Mutations in a minibinder against a HIT family protein

The target was a HIT family protein.

Target sequence: MAASQFFIAETEKWLVNHRANSALPGYLIIASKTSANDLFDLPDDTLREIGPLLALSQAVLKQELGAPRVYIGRYGHVSGLAFHFHVIPIYDWVETLFWQDVRYRALGQFAEGEGETETDGAELTLFVWREFCERLQPPPIEGPTVPEAIELLRQTMHLSLQAI

Starting binder sequence: SKEKVLEAILRQLGDDEAAKERLRRFFERHVANNDEIFDLLIDLFGPDEDGNFRPDSDETAFARDVMFRRLRAGPSR

Modelled complex:
Amino acid sequence: MAASQFFIAETEKWLVNHRANSALPGYLIIASKTSANDLFDLPDDTLREIGPLLALSQAVLKQELGAPRVYIGRYGHVSGLAFHFHVIPIYDWVETLFWQDVRYRALGQFAEGEGETETDGAELTLFVWREFCERLQPPPIEGPTVPEAIELLRQTMHLSLQAI
Amino acid sequence: SKEKVLEAILRQLGDDEAAKERLRRFFERHVANNDEIFDLLIDLFGPDEDGNFRPDSDETAFARDVMFRRLRAGPSR
Repeated sequence: MAASQFFIAETEKWLVNHRANSALPGYLIIASKTSANDLFDLPDDTLREIGPLLALSQAVLKQELGAPRVYIGRYGHVSGLAFHFHVIPIYDWVETLFWQDVRYRALGQFAEGEGETETDGAELTLFVWREFCERLQPPPIEGPTVPEAIELLRQTMHLSLQAI
Repeated sequence: SKEKVLEAILRQLGDDEAAKERLRRFFERHVANNDEIFDLLIDLFGPDEDGNFRPDSDETAFARDVMFRRLRAGPSR
């Protein structure tokens, strides 16, 4: 089968794609090639690959795309899908947009808390999902486009996976 | 309507009257006269403008958990 336009890399047990509906460059989905849905149900050889793969993915996003921070999340609310991680590059310009958005500043007062002085990681994740993955017209990006990020990551991860 | 969305979210809070009151005050202060914040609330909690919830997804479920936890806990410090 021809590789998807979102394909980045694979190992024997895992597939690394750019998230198809993400306008945020470098947002990865790392999916197990098995049908198991829970981490503890994954075969041992599958589990042994994931630590190095997550570490490599984090390093590549930081080094090649300039993400000072990478969020890695497992959620699992949808049954029947292959186990997967979200690997999200958190660029400084994204965090700037988050802090400038008056709607999200109003949400900082949800439940009548004090005004926020530091970024809440859960709120920033919601901002990324709504503004870059669900919104029809996402905010302008800085740096490489999604296709450019995919190509850069294909080249970089291919070389690095051959070394491990 | 905004009223239908508010009622749908209030039903999810069950017997937690403190959380309900925090939600009502937030709605009055920030949502009643601001359609942009209302639209954001719909996206985060998941009900449509008629108060019906959209199908569960990882994003919707996570957003609901975060928002309800904040309402139930109150001030987050």

All structures and all effects on binding described here came from computation, not from experiment.

1. The first mutant combined R25N and A61L. In the starting binder, R25 in helix 2 formed a salt bridge with target E112, and A61 in helix 4 lay against target H77. Predicted affinity was essentially unchanged, and the starting sequence remained the working design. N25 had no stable target contact, L61 still touched H77, and binder F62 lost contact with target T125. Neither the salt bridge nor the size of residue 61 appeared decisive, although opposing effects could have cancelled.

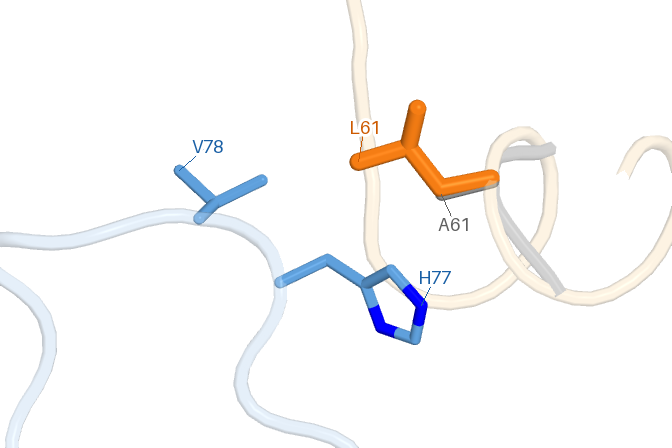
Binder mutation A61L is shown near target H77 and V78, with the old side chain in gray, the new one in orange and target residues in blue. Only one of the repeated predictions is pictured each time, with dashes for its possible hydrogen bonds; the discussion ignores those that don't recur across predictions.

2. E36A removed a carboxylate from binder helix 3, where the glutamate rested against target R103. The mutant was neither better nor poorer as a predicted binder and was not kept. Alanine still reached R103. The glutamate had formed no salt bridge with that arginine, which may explain why its charge was dispensable.

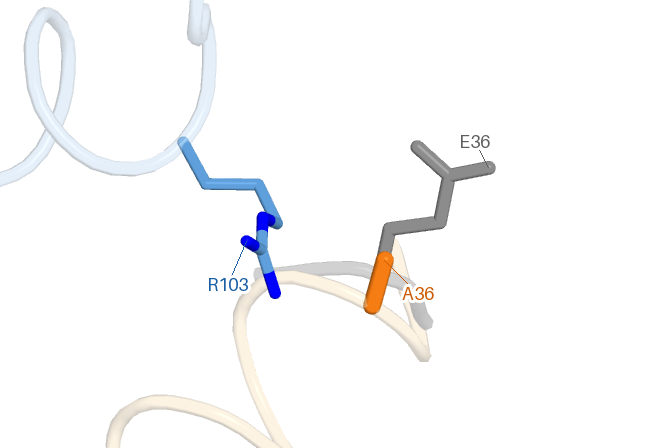
Binder mutation E36A is shown beside target R103.

3. D58E and R70K were made together in helix 4. Binder D58 touched target Y75 and hydrogen-bonded to the backbone of H77 and V78, while binder R70 formed salt bridges with target E116 and E123. The pair was predicted to improve binding and entered the working design. E58 contacted target Y75 and V78 and hydrogen-bonded to the G76 backbone and to H84 and H86, both in strands. K70 kept the bridge to E123 and exchanged E116 for D120. The extra methylene of glutamate plausibly brought the histidines within reach, but the gain could not be assigned to either mutation alone.

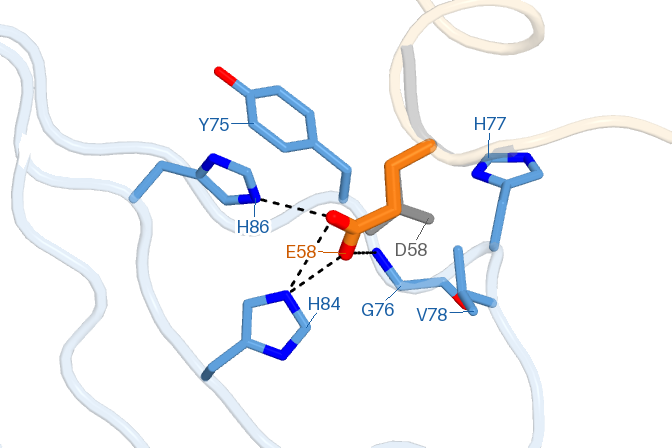
Binder mutation D58E is shown with target Y75, G76, H77, V78, H84 and H86.

4. This mutant carried L44Q and E58L. Binder L44 in helix 3 sat against target L107 and L126, and E58 held the hydrogen bonds to target G76, H84 and H86. Predicted affinity was far lower, and both mutations were dropped. The binder could not be placed reliably on the target, so no new contacts could be read. A polar amide among leucines and the loss of a hydrogen-bonding carboxylate were both plausible causes.

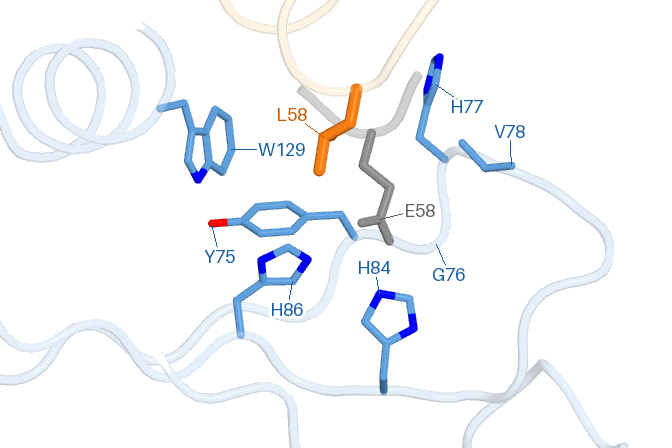
Binder mutation E58L is shown with target Y75, G76, H77, V78, H84, H86 and W129.

5. E58V changed only the binder glutamate that bonded to target G76, H84 and H86. The result was a poorer predicted binder, so E58 stayed. Valine leaned on target Y75 and H77, but its side chain could form no hydrogen bonds. Added contacts from binder L40 to target L107 and from binder L44 to target R130 did not compensate. This site seemed to favor a polar group long enough to reach H84 and H86.

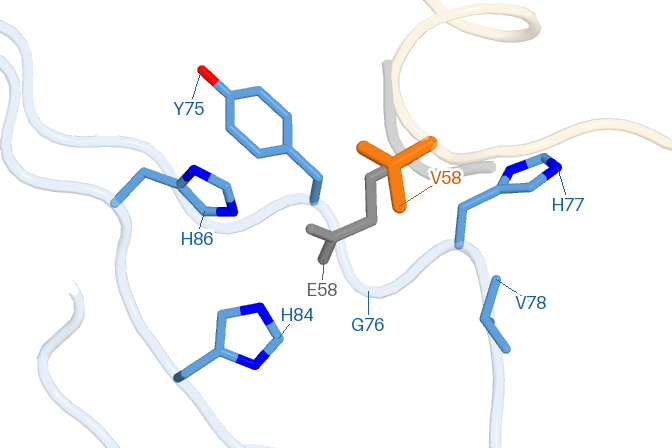
Binder mutation E58V is shown among target Y75, G76, H77, V78, H84 and H86.

6. L41Y placed an aromatic ring in helix 3, where the leucine touched target F110. It was predicted to impair binding and was set aside. Tyrosine touched F110 as well, so the contacts did not explain the difference. The larger, more polar side chain may have fitted less well against the rest of the binder.

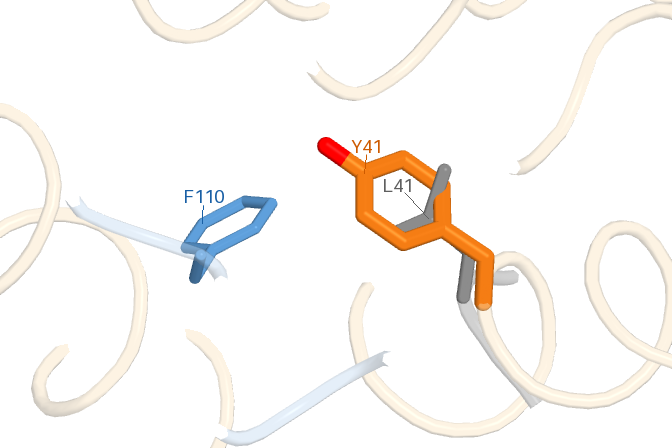
Binder mutation L41Y is shown next to target F110.

7. E59M replaced a helix 4 glutamate that formed a salt bridge with target R19, touched W129 and lay near E134. This mutant was superior by the score and became the working design. Methionine gave up the salt bridge but lay along target W129, R130 and E134, while binder L44 gained target R130 and lost L107. Relief of the repulsion with E134, together with a flexible nonpolar chain beside the tryptophan, probably outweighed the lost ion pair.

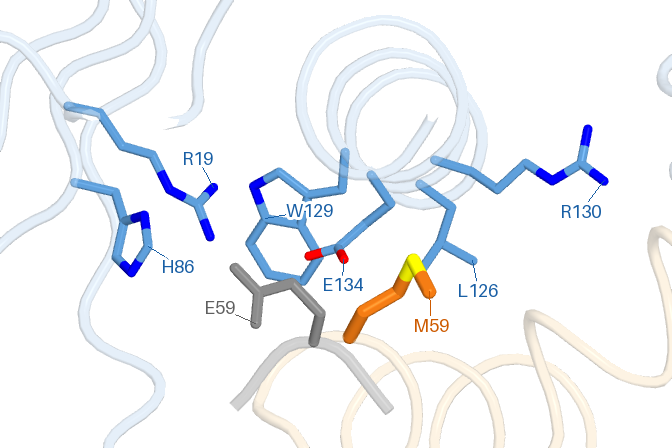
Binder mutation E59M is shown with target R19, H86, L126, W129, R130 and E134.

8. A32Y enlarged a binder loop residue that had no consistent contact with the target. Predicted affinity was lower, and alanine was retained. Tyrosine found no target partner either, while binder E58 lost its hydrogen bond to target H84 and binder P75 lost contact with target E112. The effect was presumably indirect, perhaps through a change in the loop that shifted how the helices sat.

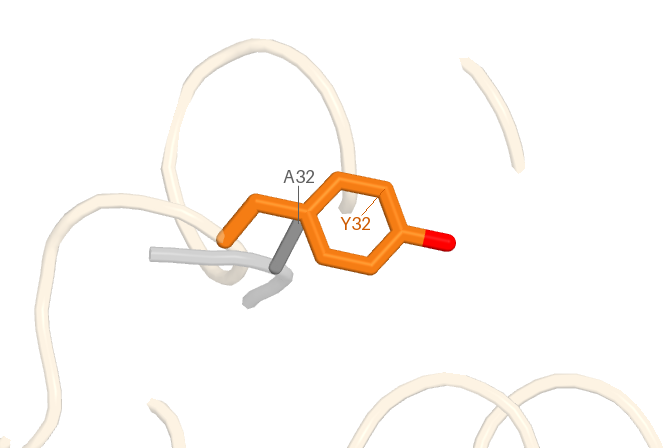
Binder mutation A32Y is shown with no target residue near enough to be drawn.

9. L41D put a negative charge in helix 3, at a leucine that now only grazed target F110. The mutant was a far poorer predicted binder and was discarded. No dependable model of the complex emerged. Because both tyrosine and aspartate were unfavorable despite this residue's limited target contact, L41 probably supported the binder's own hydrophobic core, where burying a charge would be especially costly.

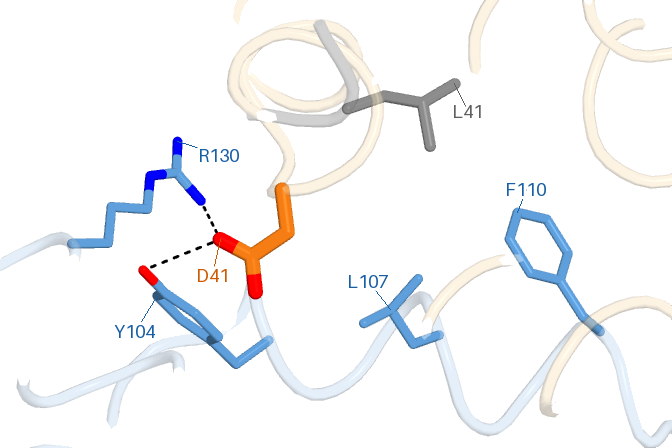
Binder mutation L41D is shown with target Y104, L107, F110 and R130.

10. D56Q neutralized a binder loop residue with no lasting target contact. It was predicted to leave binding about the same, and the working design kept D56. Glutamine likewise did not engage the target, although binder I37 gained a contact with target A106. The charge at this position seemed to matter little.

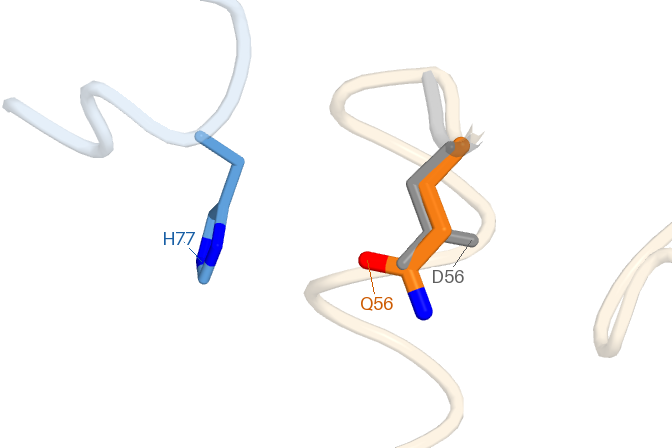
Binder mutation D56Q is shown near target H77.

11. L40Q altered a helix 3 leucine that nestled against target R103, Y104 and R130. By the score, the mutant was far inferior, and L40 was kept. Glutamine still touched R103 and Y104 and added a hydrogen bond to Y104, but it lost R130, and binder L44 separated from target L126. New contacts from binder F26 and H30 to target Q109 did not offset this. A hydrogen bond was apparently a poor exchange for nonpolar packing, possibly because the amide had to shed water to enter the site.

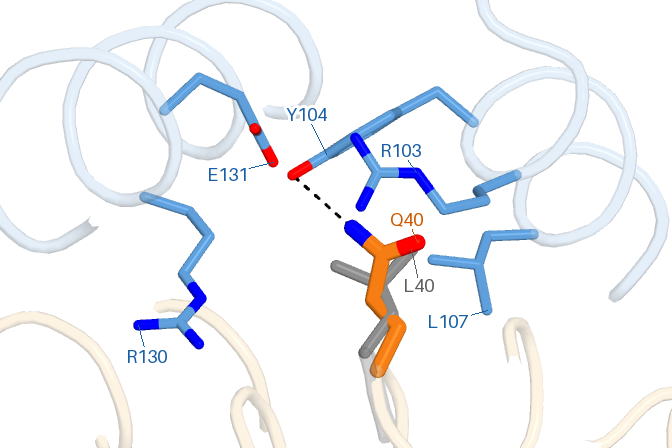
Binder mutation L40Q is shown among target R103, Y104, L107, R130 and E131.

12. L71I exchanged a helix 4 leucine lying against target F110 for its isomer. Predicted affinity was higher, and the mutation joined the working design. Isoleucine still touched F110. Elsewhere, binder F26 gained target Q109 and binder D43 gained a salt bridge with target R135, while binder K70 lost its packing against target E123. The β-branched side chain may have subtly adjusted the binder's seating, since the local contact alone did not account for the gain.

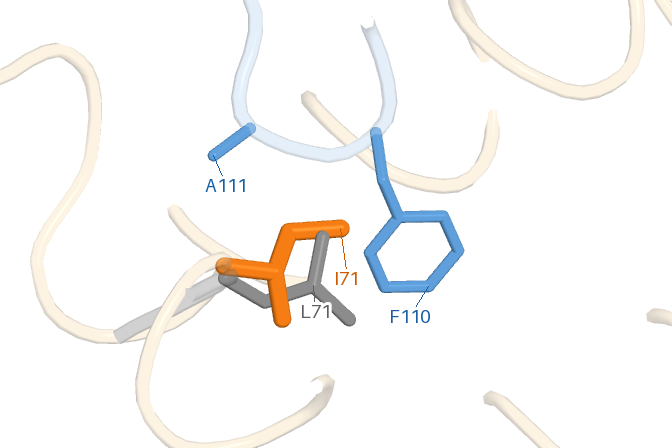
Binder mutation L71I is shown beside target F110 and A111.

13. D16N and D43A each removed a binder carboxylate. D16 lay in a loop without a regular target partner, whereas D43 in helix 3 formed salt bridges with target R130 and R135. Together they were predicted to impair binding, and neither was carried forward. N16 made no stable contact, and A43 touched R130 but formed neither bridge. Binder F26 also lost target A106, and binder L40 lost R130. The missing salt bridges were the likelier cause, though this mutant did not separate the two mutations.

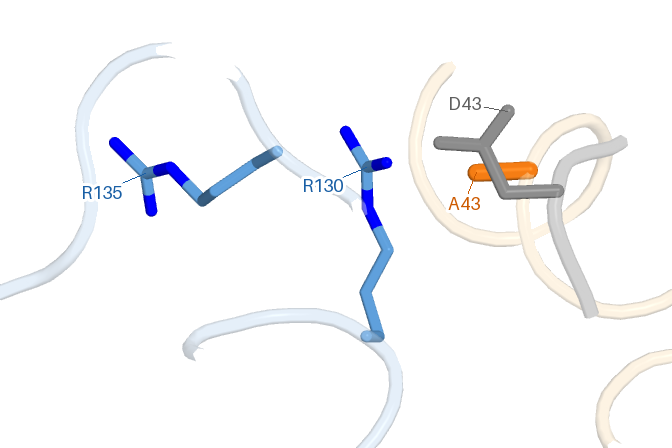
Binder mutation D43A is shown with target R130 and R135.

14. A61P and F62Y changed neighboring residues in helix 4. Binder A61 touched target H77, and F62 was surrounded by target Y75, A122, T125, L126 and W129. The double mutant was a poorer predicted binder, leaving the working design as it was. P61 lost H77, and Y62 kept only Y75 and L126, with further contacts rearranged across the interface. Proline may have distorted the helix, or the tyrosine hydroxyl may have suited the largely nonpolar pocket poorly.

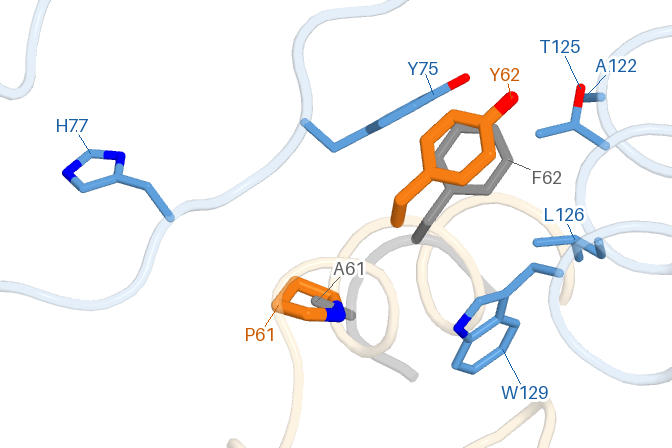
Binder mutations F62Y and A61P are shown with target Y75, H77, A122, T125, L126 and W129.

15. F26K substituted lysine for a helix 2 phenylalanine that spanned target A106, L107, Q109 and F110. Predicted affinity was much lower, and the mutation was rejected. Lysine retained only F110, and the salt bridges from binder R25 to target E112 and from binder D43 to target R135 disappeared. Binder V31 and L41 picked up contacts with F110 without making up the loss. A narrow, charged side chain was probably unable to cover this mostly hydrophobic patch as the ring had.

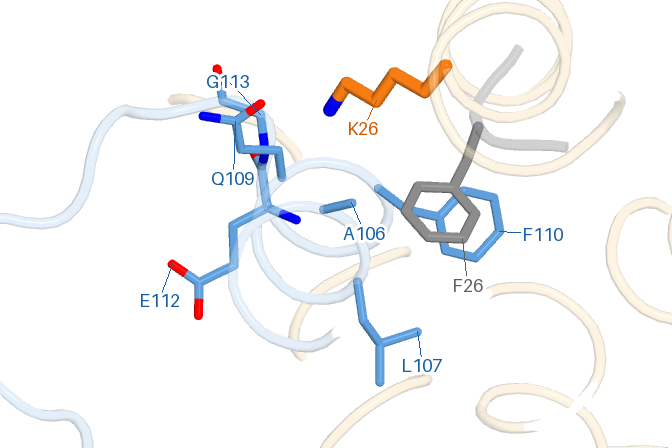
Binder mutation F26K is shown with target A106, L107, Q109, F110, E112 and G113.

16. H30L replaced a helix 2 histidine that rested on target A106. The mutant was inferior by the score, so H30 remained. Leucine touched both A106 and Q109, but binder F26 lost Q109, and binder M59 traded target R130 and E134 for Y75. The added local contact may have come at the expense of the fit elsewhere, although the mixed gains and losses gave no clear explanation.

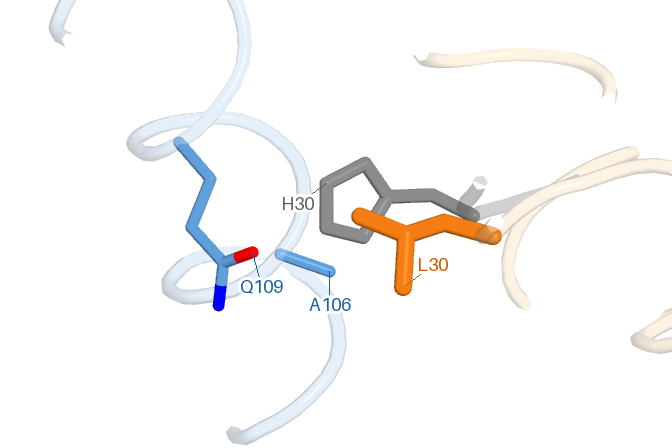
Binder mutation H30L is shown next to target A106 and Q109.

17. F62Q put an amide in place of the helix 4 ring that contacted target Y75, A122, T125, L126 and W129. It was predicted to impair binding and was not adopted. Glutamine reached only L126 and W129, and binder D43 lost its bridge to target R135. Like tyrosine in mutant 14, this more polar residue engaged less of the pocket, suggesting that phenylalanine matched both its shape and its nonpolar character.

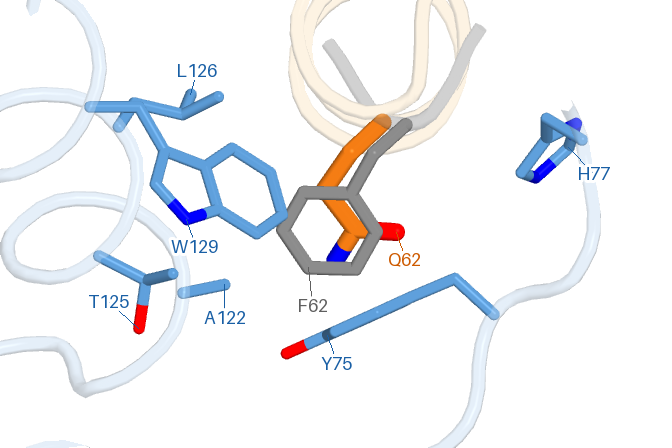
Binder mutation F62Q is shown among target Y75, H77, A122, T125, L126 and W129.

18. D43N kept the size but removed the charge of the helix 3 aspartate paired with target R130 and R135. This mutant was a far poorer predicted binder, and D43 was retained. Asparagine touched R130 without either salt bridge, while binder L40 lost R130 and binder L44 lost target L126. Together with mutant 13, this pointed to a need for negative charge here, though the contacts did not clearly explain why asparagine cost more than the pair containing alanine.

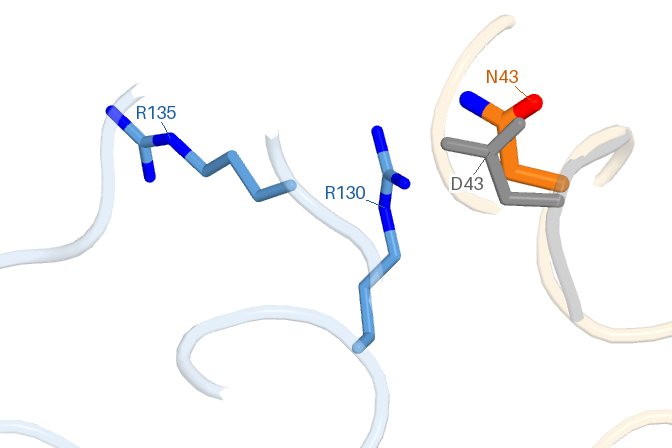
Binder mutation D43N is shown beside target R130 and R135.

The best design overall was mutant 12, which carried D58E, E59M, R70K and L71I. Its predicted affinity was far higher than that of the starting binder, and its interface was modelled with confidence.

Final binder sequence: SKEKVLEAILRQLGDDEAAKERLRRFFERHVANNDEIFDLLIDLFGPDEDGNFRPDSEMTAFARDVMFRKIRAGPSR

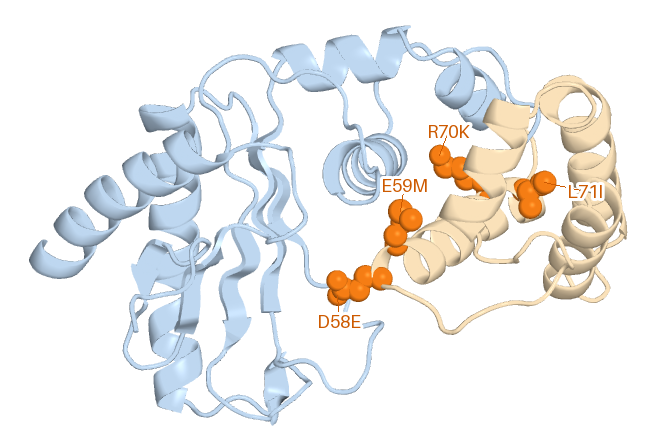
The whole final complex is shown with the target in pale blue, the binder in pale orange and the side chains that differ from the start as orange spheres.

For this target, the predictions favored a nonpolar center flanked by specific polar contacts. The center called for phenylalanine at binder position 26, over target A106, L107, Q109 and F110, and at position 62, in the pocket formed by target Y75, A122, T125, L126 and W129. Leucine was favored at binder position 40, against target R103, Y104, L107 and R130. Binder L44 extended this surface but was never mutated alone. Isoleucine was preferred to leucine at binder position 71 against target F110, and methionine to glutamate at position 59 beside target W129 and E134.

Among polar contacts, the predictions favored aspartate at binder position 43, facing target R130 and R135, and glutamate at position 58, reaching target H84 and H86. Binder K70 paired with target D120 and E123, although its separate contribution was unknown. Binder positions 36 and 56, and 25 and 61 as a pair, tolerated substitution without predicted gain. The changes to avoid were polar or charged residues at the nonpolar anchors, loss of the carboxylate at 43 or 58, and proline at 61 combined with tyrosine at 62. The predictions also disfavored the replacements tried for binder H30, A32 and L41, so having little contact with the target did not make a position safe to change.